Mutating a nanobody against a Phascolarctobacterium regulator

The target is a helix-turn-helix transcriptional regulator from Phascolarctobacterium, possibly just one domain of it: MLLTINQTALALLMASKALTQGELLEQANISQAVIKRIQSGKPIKPVTVGKIASALNCTPAEIVA

The starting nanobody, numbered sequentially along its chain: QVQLVESGGGLVQAGGSLRLSCAASGSISDFYSMGWYRQAPGKQRELVATIDDDGDTDYADSVKGRFTISRDNAKNTVYLQMNSLKPEDTAVYYCRHVDYYYRGYTSYWGQGTQVTVSS

The predicted pose of the binder on its target:
């Protein structure tokens, strides 16, 4: 099962924490390919959502469409 | 706590190959990822490759097709096979381990190993 990121929610969380895209990638230990997939609206694995949520100190529900 | 020991760096001619190793020890989470980063003098540290606890890999565009990350679960060791090396690959390479928690993460870094690619 794959999940789609709520890109608006993700952007707002990053803005609230003053994080750049580069800082998010480093904190979550994910590649630019993952971000490109998210930005294209393509779904990603639930575990990848979990890694992003952990890096943002939020829950997966807060960033899933 | 996780300790990381890198090895395998060195001097190599352009077009050559090197294999980096990163041995992890200590209390390793069930939800983690590992990766290799590099930092050239005067530049920001950049991601090179990642490998997840389920074995999925990902790469920076600049190394795709030339570098391969792999893991030996029995040894808790991650490898970076670097082929077709270019002078622009010259950098200190760092192994990183990230443990993920419900809210938050913990990151561990190795000491770094120098890779120098001469023309």
């Amino acid at each position: 099962m794959l999940l789609t990121i709520n890109q608006t929610a993700l952007a707002l969380l990053m803005a609230s924490k003053a994080l750049t895209q580069g800082e998010l990638l480093e904190q979550a230990n994910i590649s630019q390919a993952v971000i490109k997939r998210i930005q294209s609206g393509k779904p990603i694995k639930p575990v990848t959502v979990g890694k992003i949520a952990s890096a943002l100190n939020c829950t997966p529900a807060e960033i899933v469409a | 706590q996780v300790q990381l020991v890198e090895s395998g760096g060195g001097l190599v001619q352009a077009g050559g190959s090197l294999r980096l190793s990163c041995a992890a020890s200590g209390s390793i989470s069930d939800f983690y990822s590992m990766g290799w980063y590099r930092q050239a003098p005067g530049k920001q540290r950049e991601l090179v490759a990642t490998i997840d606890d389920d074995g999925d890999t990902d790469y920076a565009d600049s190394v795709k097709g030339r570098f391969t990350i792999s893991r030996d679960n029995a040894k808790n060791t991650v490898y970076l096979q670097m082929n077709s090396l270019k002078p622009e690959d010259t950098a200190v390479y760092y192994c990183r381990h990230v443990d993920y928690y419900y809210r938050g993460y913990t990151s561990y870094w190795g000491q770094g190993t120098q890779v120098t690619v001469s023309s």

All structures and binding effects here are computed rather than measured, and they may be mistaken.

Trial 1. What happens with D54Y and D56N in CDR2? The binder's Asp54 grazes the target's Lys45, and Asp56 forms a salt bridge with that lysine. Result: The pair is predicted to bind worse, so the starting nanobody remains the working design. No reliable pose emerges. Removing negative charge beside the lysine is a plausible cause, though the mutations are not tested separately.

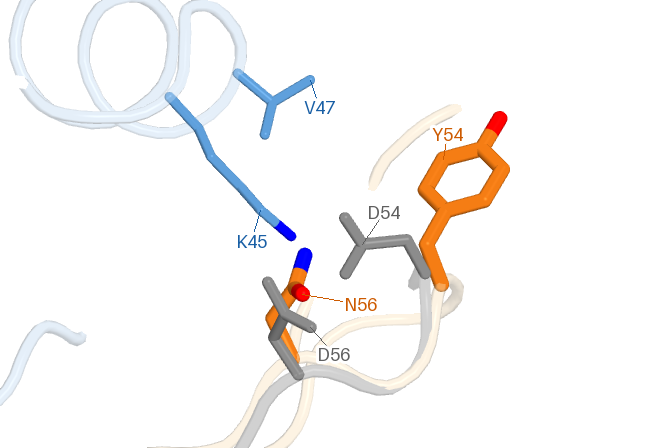
D54Y and D56N laid onto the earlier design's pose near Lys45 and Val47, with old side chains gray, new ones orange and target residues blue. Dashes in these pictures mark polar contacts in a single prediction; the text goes by what most predictions agree on, which may be fewer bonds.

Trial 2. How does V98P fare in CDR3, where valine rests against the target's Asn29? Result: The modelled interaction gets much weaker, and the mutation is dropped. The binder's placement becomes uncertain. Proline restricts the backbone and lacks an amide hydrogen, which may distort the base of the loop.

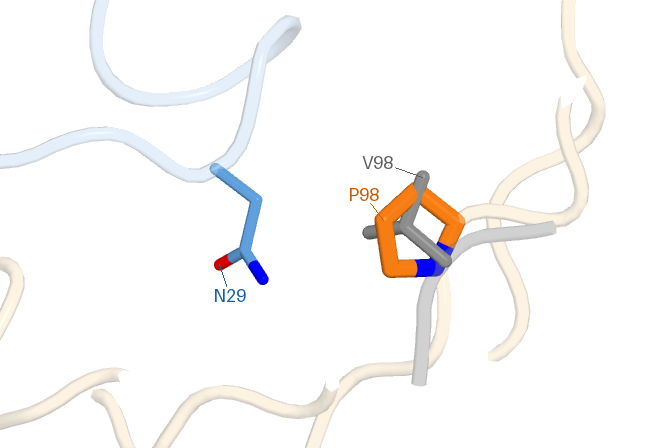
V98P beside the target's Asn29.

Trial 3. What does D52E do to the salt bridge between this CDR2 position and the target's Lys51? Result: The predicted effect is about neutral, and the working design keeps Asp52. Glutamate preserves the bridge, while the binder's Asp53 and the backbone of its Tyr32 also engage Lys51. Either acid length seems acceptable, and the added contacts bring no clear gain.

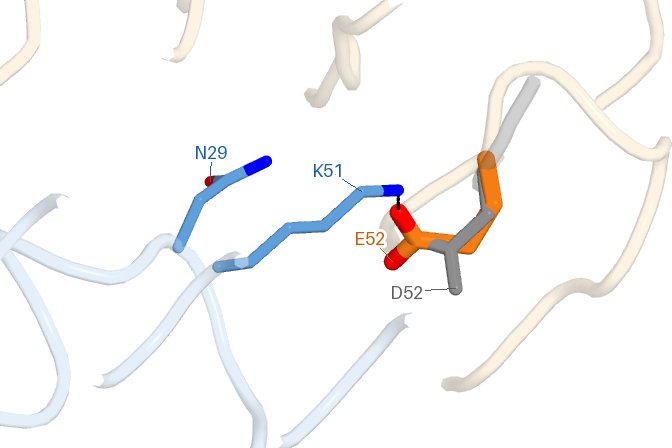
D52E with the target's Asn29 and Lys51.

Trial 4. What comes of combining F31I and Y100W? Phe31 in CDR1 lies against the target's Val47, Gly50 and Lys51. Tyr100 in CDR3 hydrogen-bonds to the target's Ala28 backbone and leans on Ala28, Lys51 and Ser54. Result: The combination is expected to hurt and is set aside. It gives no dependable pose. Both rings beside Lys51 are replaced, one by a smaller group and one by a larger, so either could spoil the fit.

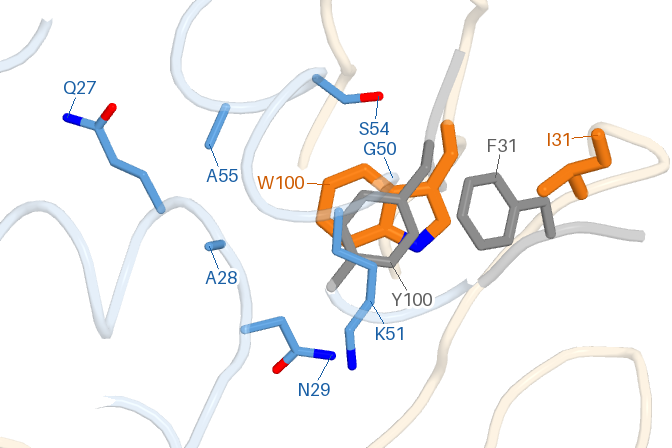
Y100W and F31I near target residues including Ala28, Gly50, Lys51 and Ser54.

Trial 5. What about D58T in CDR2, where aspartate touches and hydrogen-bonds to the target's Ser31? Result: The predicted effect is strongly negative, so Asp58 stays. The complex cannot be modelled with confidence, leaving no contacts to explain the drop. Threonine's branching close to the backbone may fit poorly here.

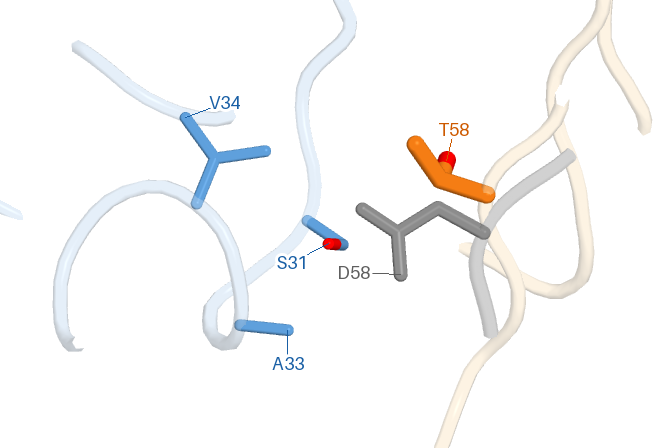
D58T beside the target's Ser31, Ala33 and Val34.

Trial 6. Do Y59Q and Y101F change anything? Tyr59 in CDR2 brushes the target's Ser31, while Tyr101 in CDR3 hydrogen-bonds through its backbone to the target's Ser54. Result: The variant is predicted to bind about as well and is not adopted. Gln59 makes no lasting target contact, and Phe101 keeps the backbone bond. Neither tyrosine hydroxyl appears essential.

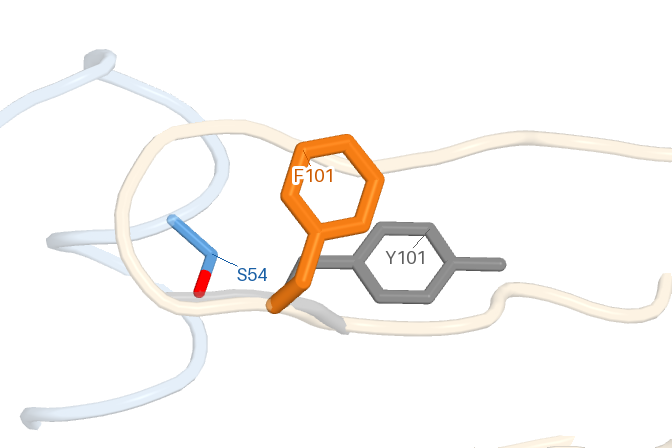
Y101F with the target's Ser54.

Trial 7. How do Y100D and G104N work together in CDR3? Tyr100 contacts the target's Ala28, Lys51 and Ser54, and Gly104 makes a backbone-to-backbone hydrogen bond with Ser54. Result: The modelled interaction gets weaker, and neither mutation is kept. The pose is unresolved. Aspartate might complement Lys51 in charge but cannot cover the surface a ring does; the share owed to Asn104 is unknown.

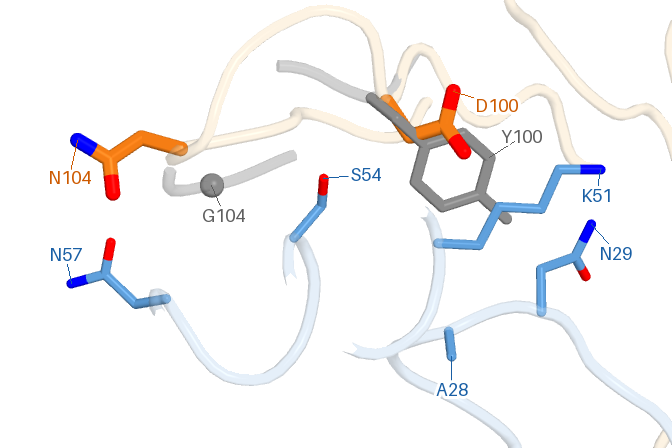
Y100D and G104N laid onto the earlier design's pose near the target's Ala28, Lys51, Ser54 and Asn57.

Trial 8. What does Y100L do alone, at the binder tyrosine that bonds to the target's Ala28 and lies along Lys51 and Ser54? Result: Leucine is expected to hurt, so tyrosine stays. No convincing pose is found. Leucine is hydrophobic but has neither a flat ring nor a hydroxyl, and either loss could matter.

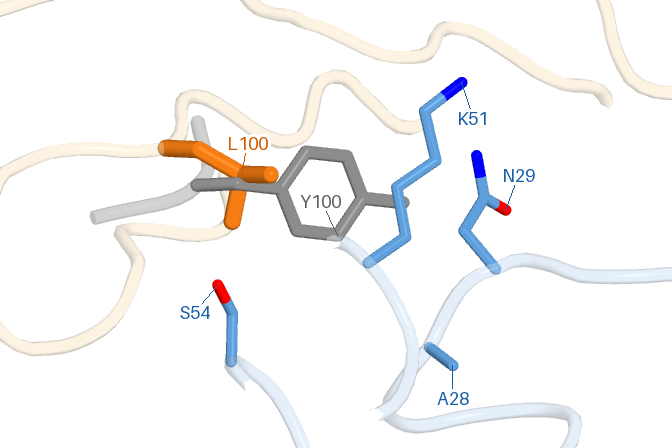
Y100L laid onto the earlier design's pose near the target's Ala28, Asn29, Lys51 and Ser54.

Trial 9. And Y100I, at the same binder position facing the target's Ala28, Lys51 and Ser54? Result: This variant is predicted to bind worse and is discarded. Its placement is also unclear. Taken together, the trials at this position suggest that the site suits tyrosine's particular shape and hydrogen-bonding reach.

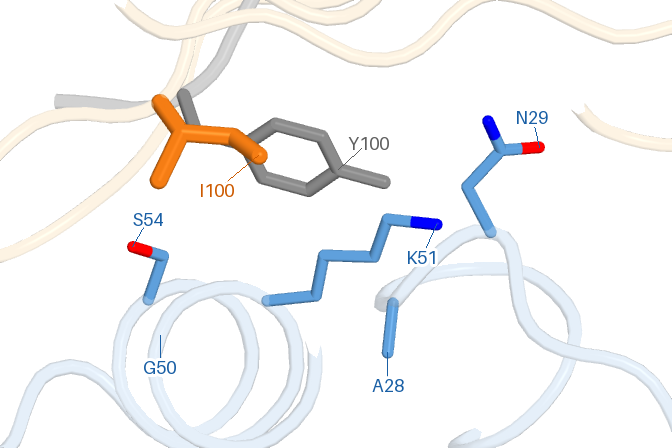
Y100I among the target's Ala28, Asn29, Gly50, Lys51 and Ser54.

Trial 10. What follows from R96T at the start of CDR3? The arginine lies against the target's Glu26 and hydrogen-bonds to its backbone. Result: The modelled interaction becomes far weaker, and Arg96 is retained. No trustworthy complex emerges. Threonine is probably too short to reach that backbone, and it removes a positive charge near an acidic residue.

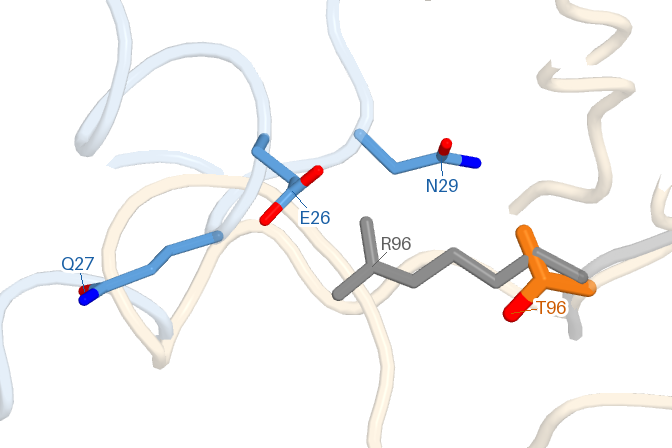
R96T laid onto the earlier design's pose near the target's Glu26, Gln27 and Asn29.

Trial 11. How does Y105R fare in CDR3, where tyrosine sits against the target's Gln27 and Ala55? Result: The predicted effect is negative, and the working design is unchanged. The binding arrangement is uncertain. A charged side chain may be a poor partner for Ala55's nonpolar methyl group.

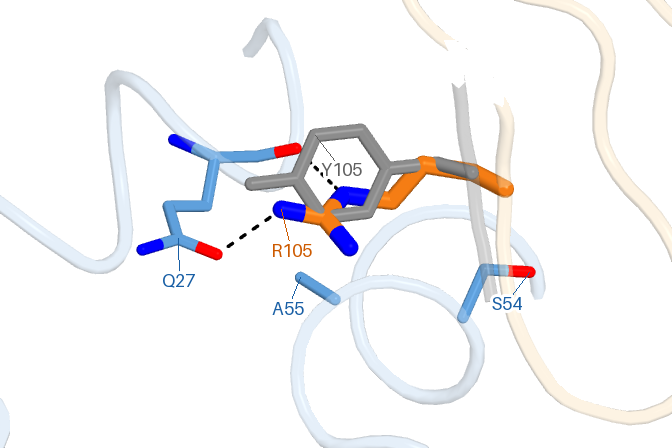
Y105R with the target's Gln27, Ser54 and Ala55.

Trial 12. What if Y105H puts a smaller ring where the binder's tyrosine meets the target's Gln27 and Ala55? Result: Histidine is expected to hurt badly and is not kept. The model settles on no firm pose. A ring alone is apparently insufficient, and this one may be too polar for the site.

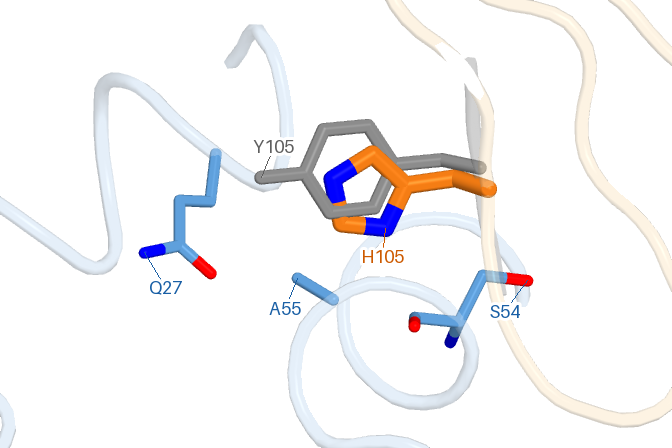
Y105H with the target's Gln27, Ser54 and Ala55.

Trial 13. What does D58G do, removing the CDR2 side chain that hydrogen-bonds to the target's Ser31? Result: Predicted binding is essentially unchanged, and the working design keeps Asp58. Glycine only skims Ser31, but new hydrogen bonds link the binder's Met34 backbone to the target's Asn29, and the binder's Tyr37 to the target's Glu26 backbone. These may compensate. Since aspartate is dispensable, threonine's earlier penalty more likely reflects its own shape than the lost bond.

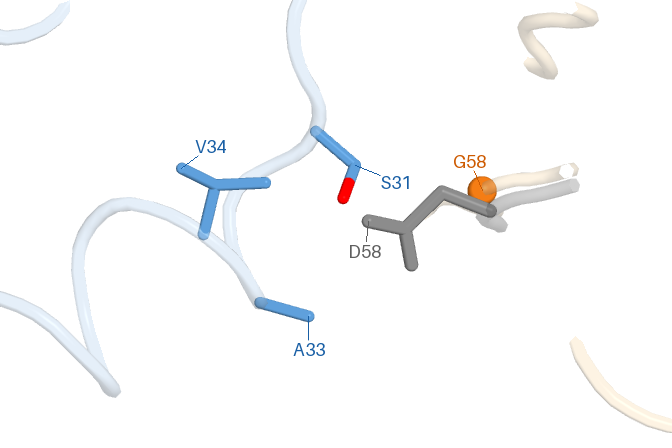
D58G beside the target's Ser31, Ala33 and Val34.

Trial 14. How about Y105L, replacing the binder ring next to the target's Gln27 and Ala55 with an aliphatic side chain? Result: The modelled interaction gets much stronger, and this becomes the working design. Leu105 nestles against the target's Ser54 and Ala55. The binder's Arg96 gains a hydrogen bond to the target's Gln27 backbone, and its Arg103 now touches the target's Cys58 and Thr59. A compact nonpolar group probably suits this helix surface better than tyrosine, arginine or histidine, letting the loop settle.

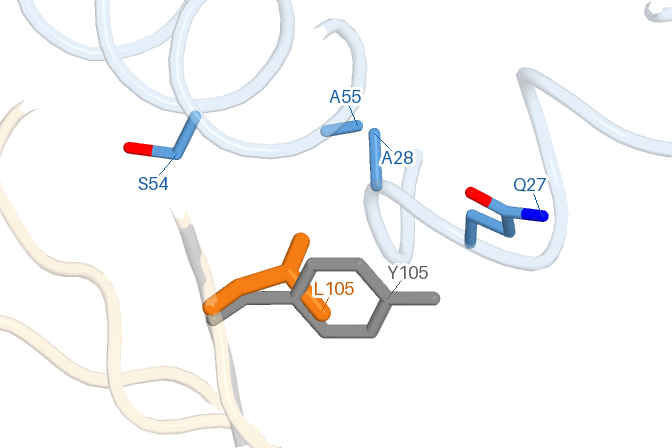
Y105L with the target's Gln27, Ala28, Ser54 and Ala55.

Trial 15. What is the effect of R103A in CDR3? In the working design, this arginine hydrogen-bonds to the target's Asn57 backbone, stretches along Asn57, Cys58 and Thr59, and forms a salt bridge with Glu62. Result: The variant is predicted to bind worse, so Arg103 stays. Alanine makes only glancing contact with the target's Ser54 and Asn57. The loss of both reach and polar interactions likely accounts for the decline.

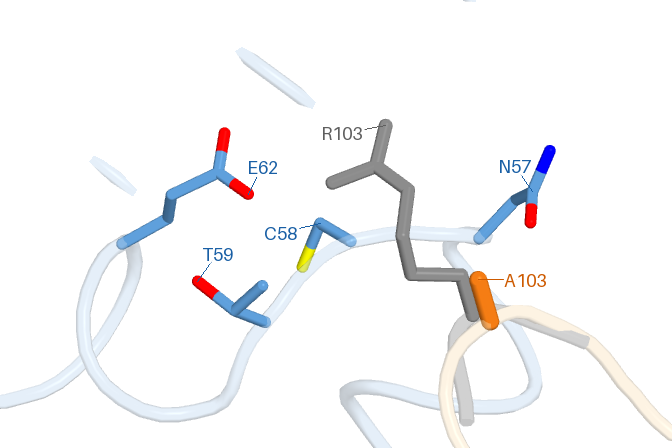
R103A near the target's Asn57, Cys58, Thr59 and Glu62.

Trial 16. What happens with G104Y, at a CDR3 glycine whose backbone hydrogen-bonds to the target's Ser54? Result: The predicted effect is positive, and Tyr104 joins Leu105 in the working design. Tyr104 retains a backbone hydrogen bond to Ser54, though not the backbone-to-backbone one. The binder's Arg103 gains a bond from its own backbone to the target's Asn57, but loses its packing there and its salt bridge with Glu62. These contacts do not clearly explain the gain; replacing flexible glycine may steady the loop.

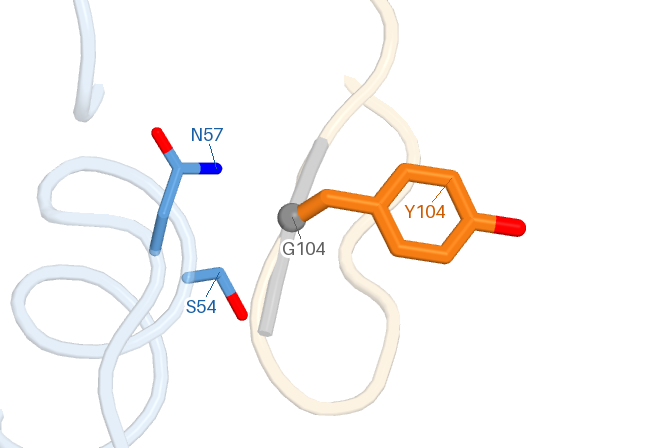
G104Y with the target's Ser54 and Asn57.

Trial 17. What do D99N and L105H do together in CDR3? Asp99 has no persistent target contact, while Leu105 rests on the target's Ser54 and Ala55. Result: The modelled interaction gets far weaker, and both mutations are dropped. The pose becomes unreliable. His105 is the likelier cause, given its effect alone in trial 12, but Asn99 may contribute.

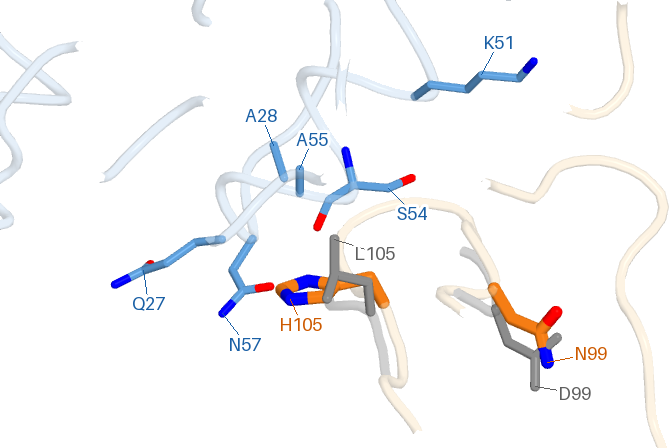
L105H and D99N near target residues including Gln27, Ser54, Ala55 and Asn57.

Trial 18. How do D53Q and Y102F fare? Asp53 in CDR2 makes no regular contact with the target, and Tyr102 in CDR3 leans on the target's Thr59. Result: The pair is expected to help, and both enter the working design. Gln53 lightly touches the target's Val47, Phe102 stays against Thr59, and the binder's Arg96 stops packing against the target's Gln27. Such small shifts leave the gain unexplained, and neither mutation can be credited alone.

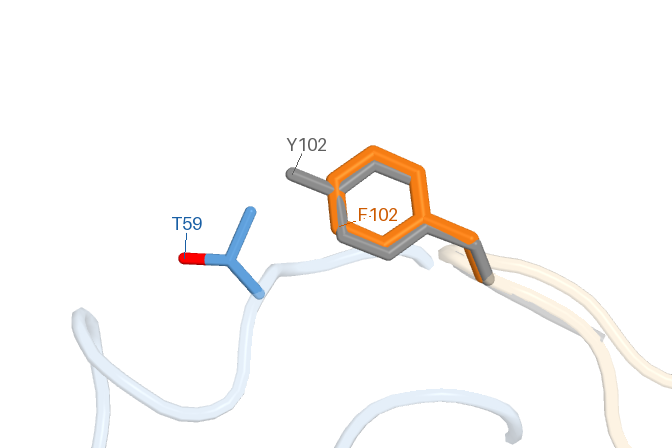
Y102F beside the target's Thr59.

The best design overall carries D53Q, Y102F, G104Y and Y105L. It has a confidently modelled interface and is predicted to bind far better than the starting nanobody: QVQLVESGGGLVQAGGSLRLSCAASGSISDFYSMGWYRQAPGKQRELVATIDQDGDTDYADSVKGRFTISRDNAKNTVYLQMNSLKPEDTAVYYCRHVDYYFRYLTSYWGQGTQVTVSS

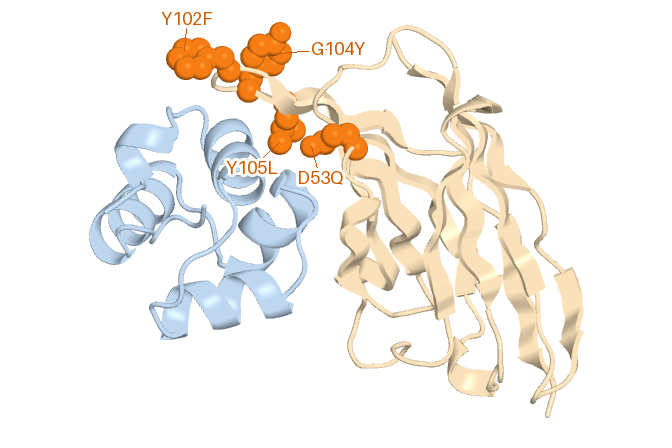
The whole final complex, with the target pale blue, the binder pale orange and side chains that differ from the start as orange spheres.

What does this target want from a binder? The predictions favor a CDR3 laid along the target's Ser54 to Thr59, with compact, nonpolar Leu105 against Ser54 and Ala55. They favor tyrosine over glycine at binder position 104, long Arg103 along the target's Asn57 to Thr59, and a ring at binder position 102 beside Thr59. The binder's Tyr100 and Arg96 are worth keeping for their reach to the target backbone at Ala28 and Glu26, as is Val98 against Asn29.

Elsewhere, the favored design pairs the binder's acidic Asp52 and Asp56 with the target's Lys51 and Lys45, and rests Phe31 on the target's Val47, Gly50 and Lys51. The binder's Ser33, Tyr37, Arg45, Leu47 and Thr50 contact the target's Glu26, Asn29 and Ser31, though no trial tests them. The predictions argue against proline at binder position 98, threonine at 58 or 96, leucine or isoleucine at 100, alanine at 103, and arginine or histidine at 105.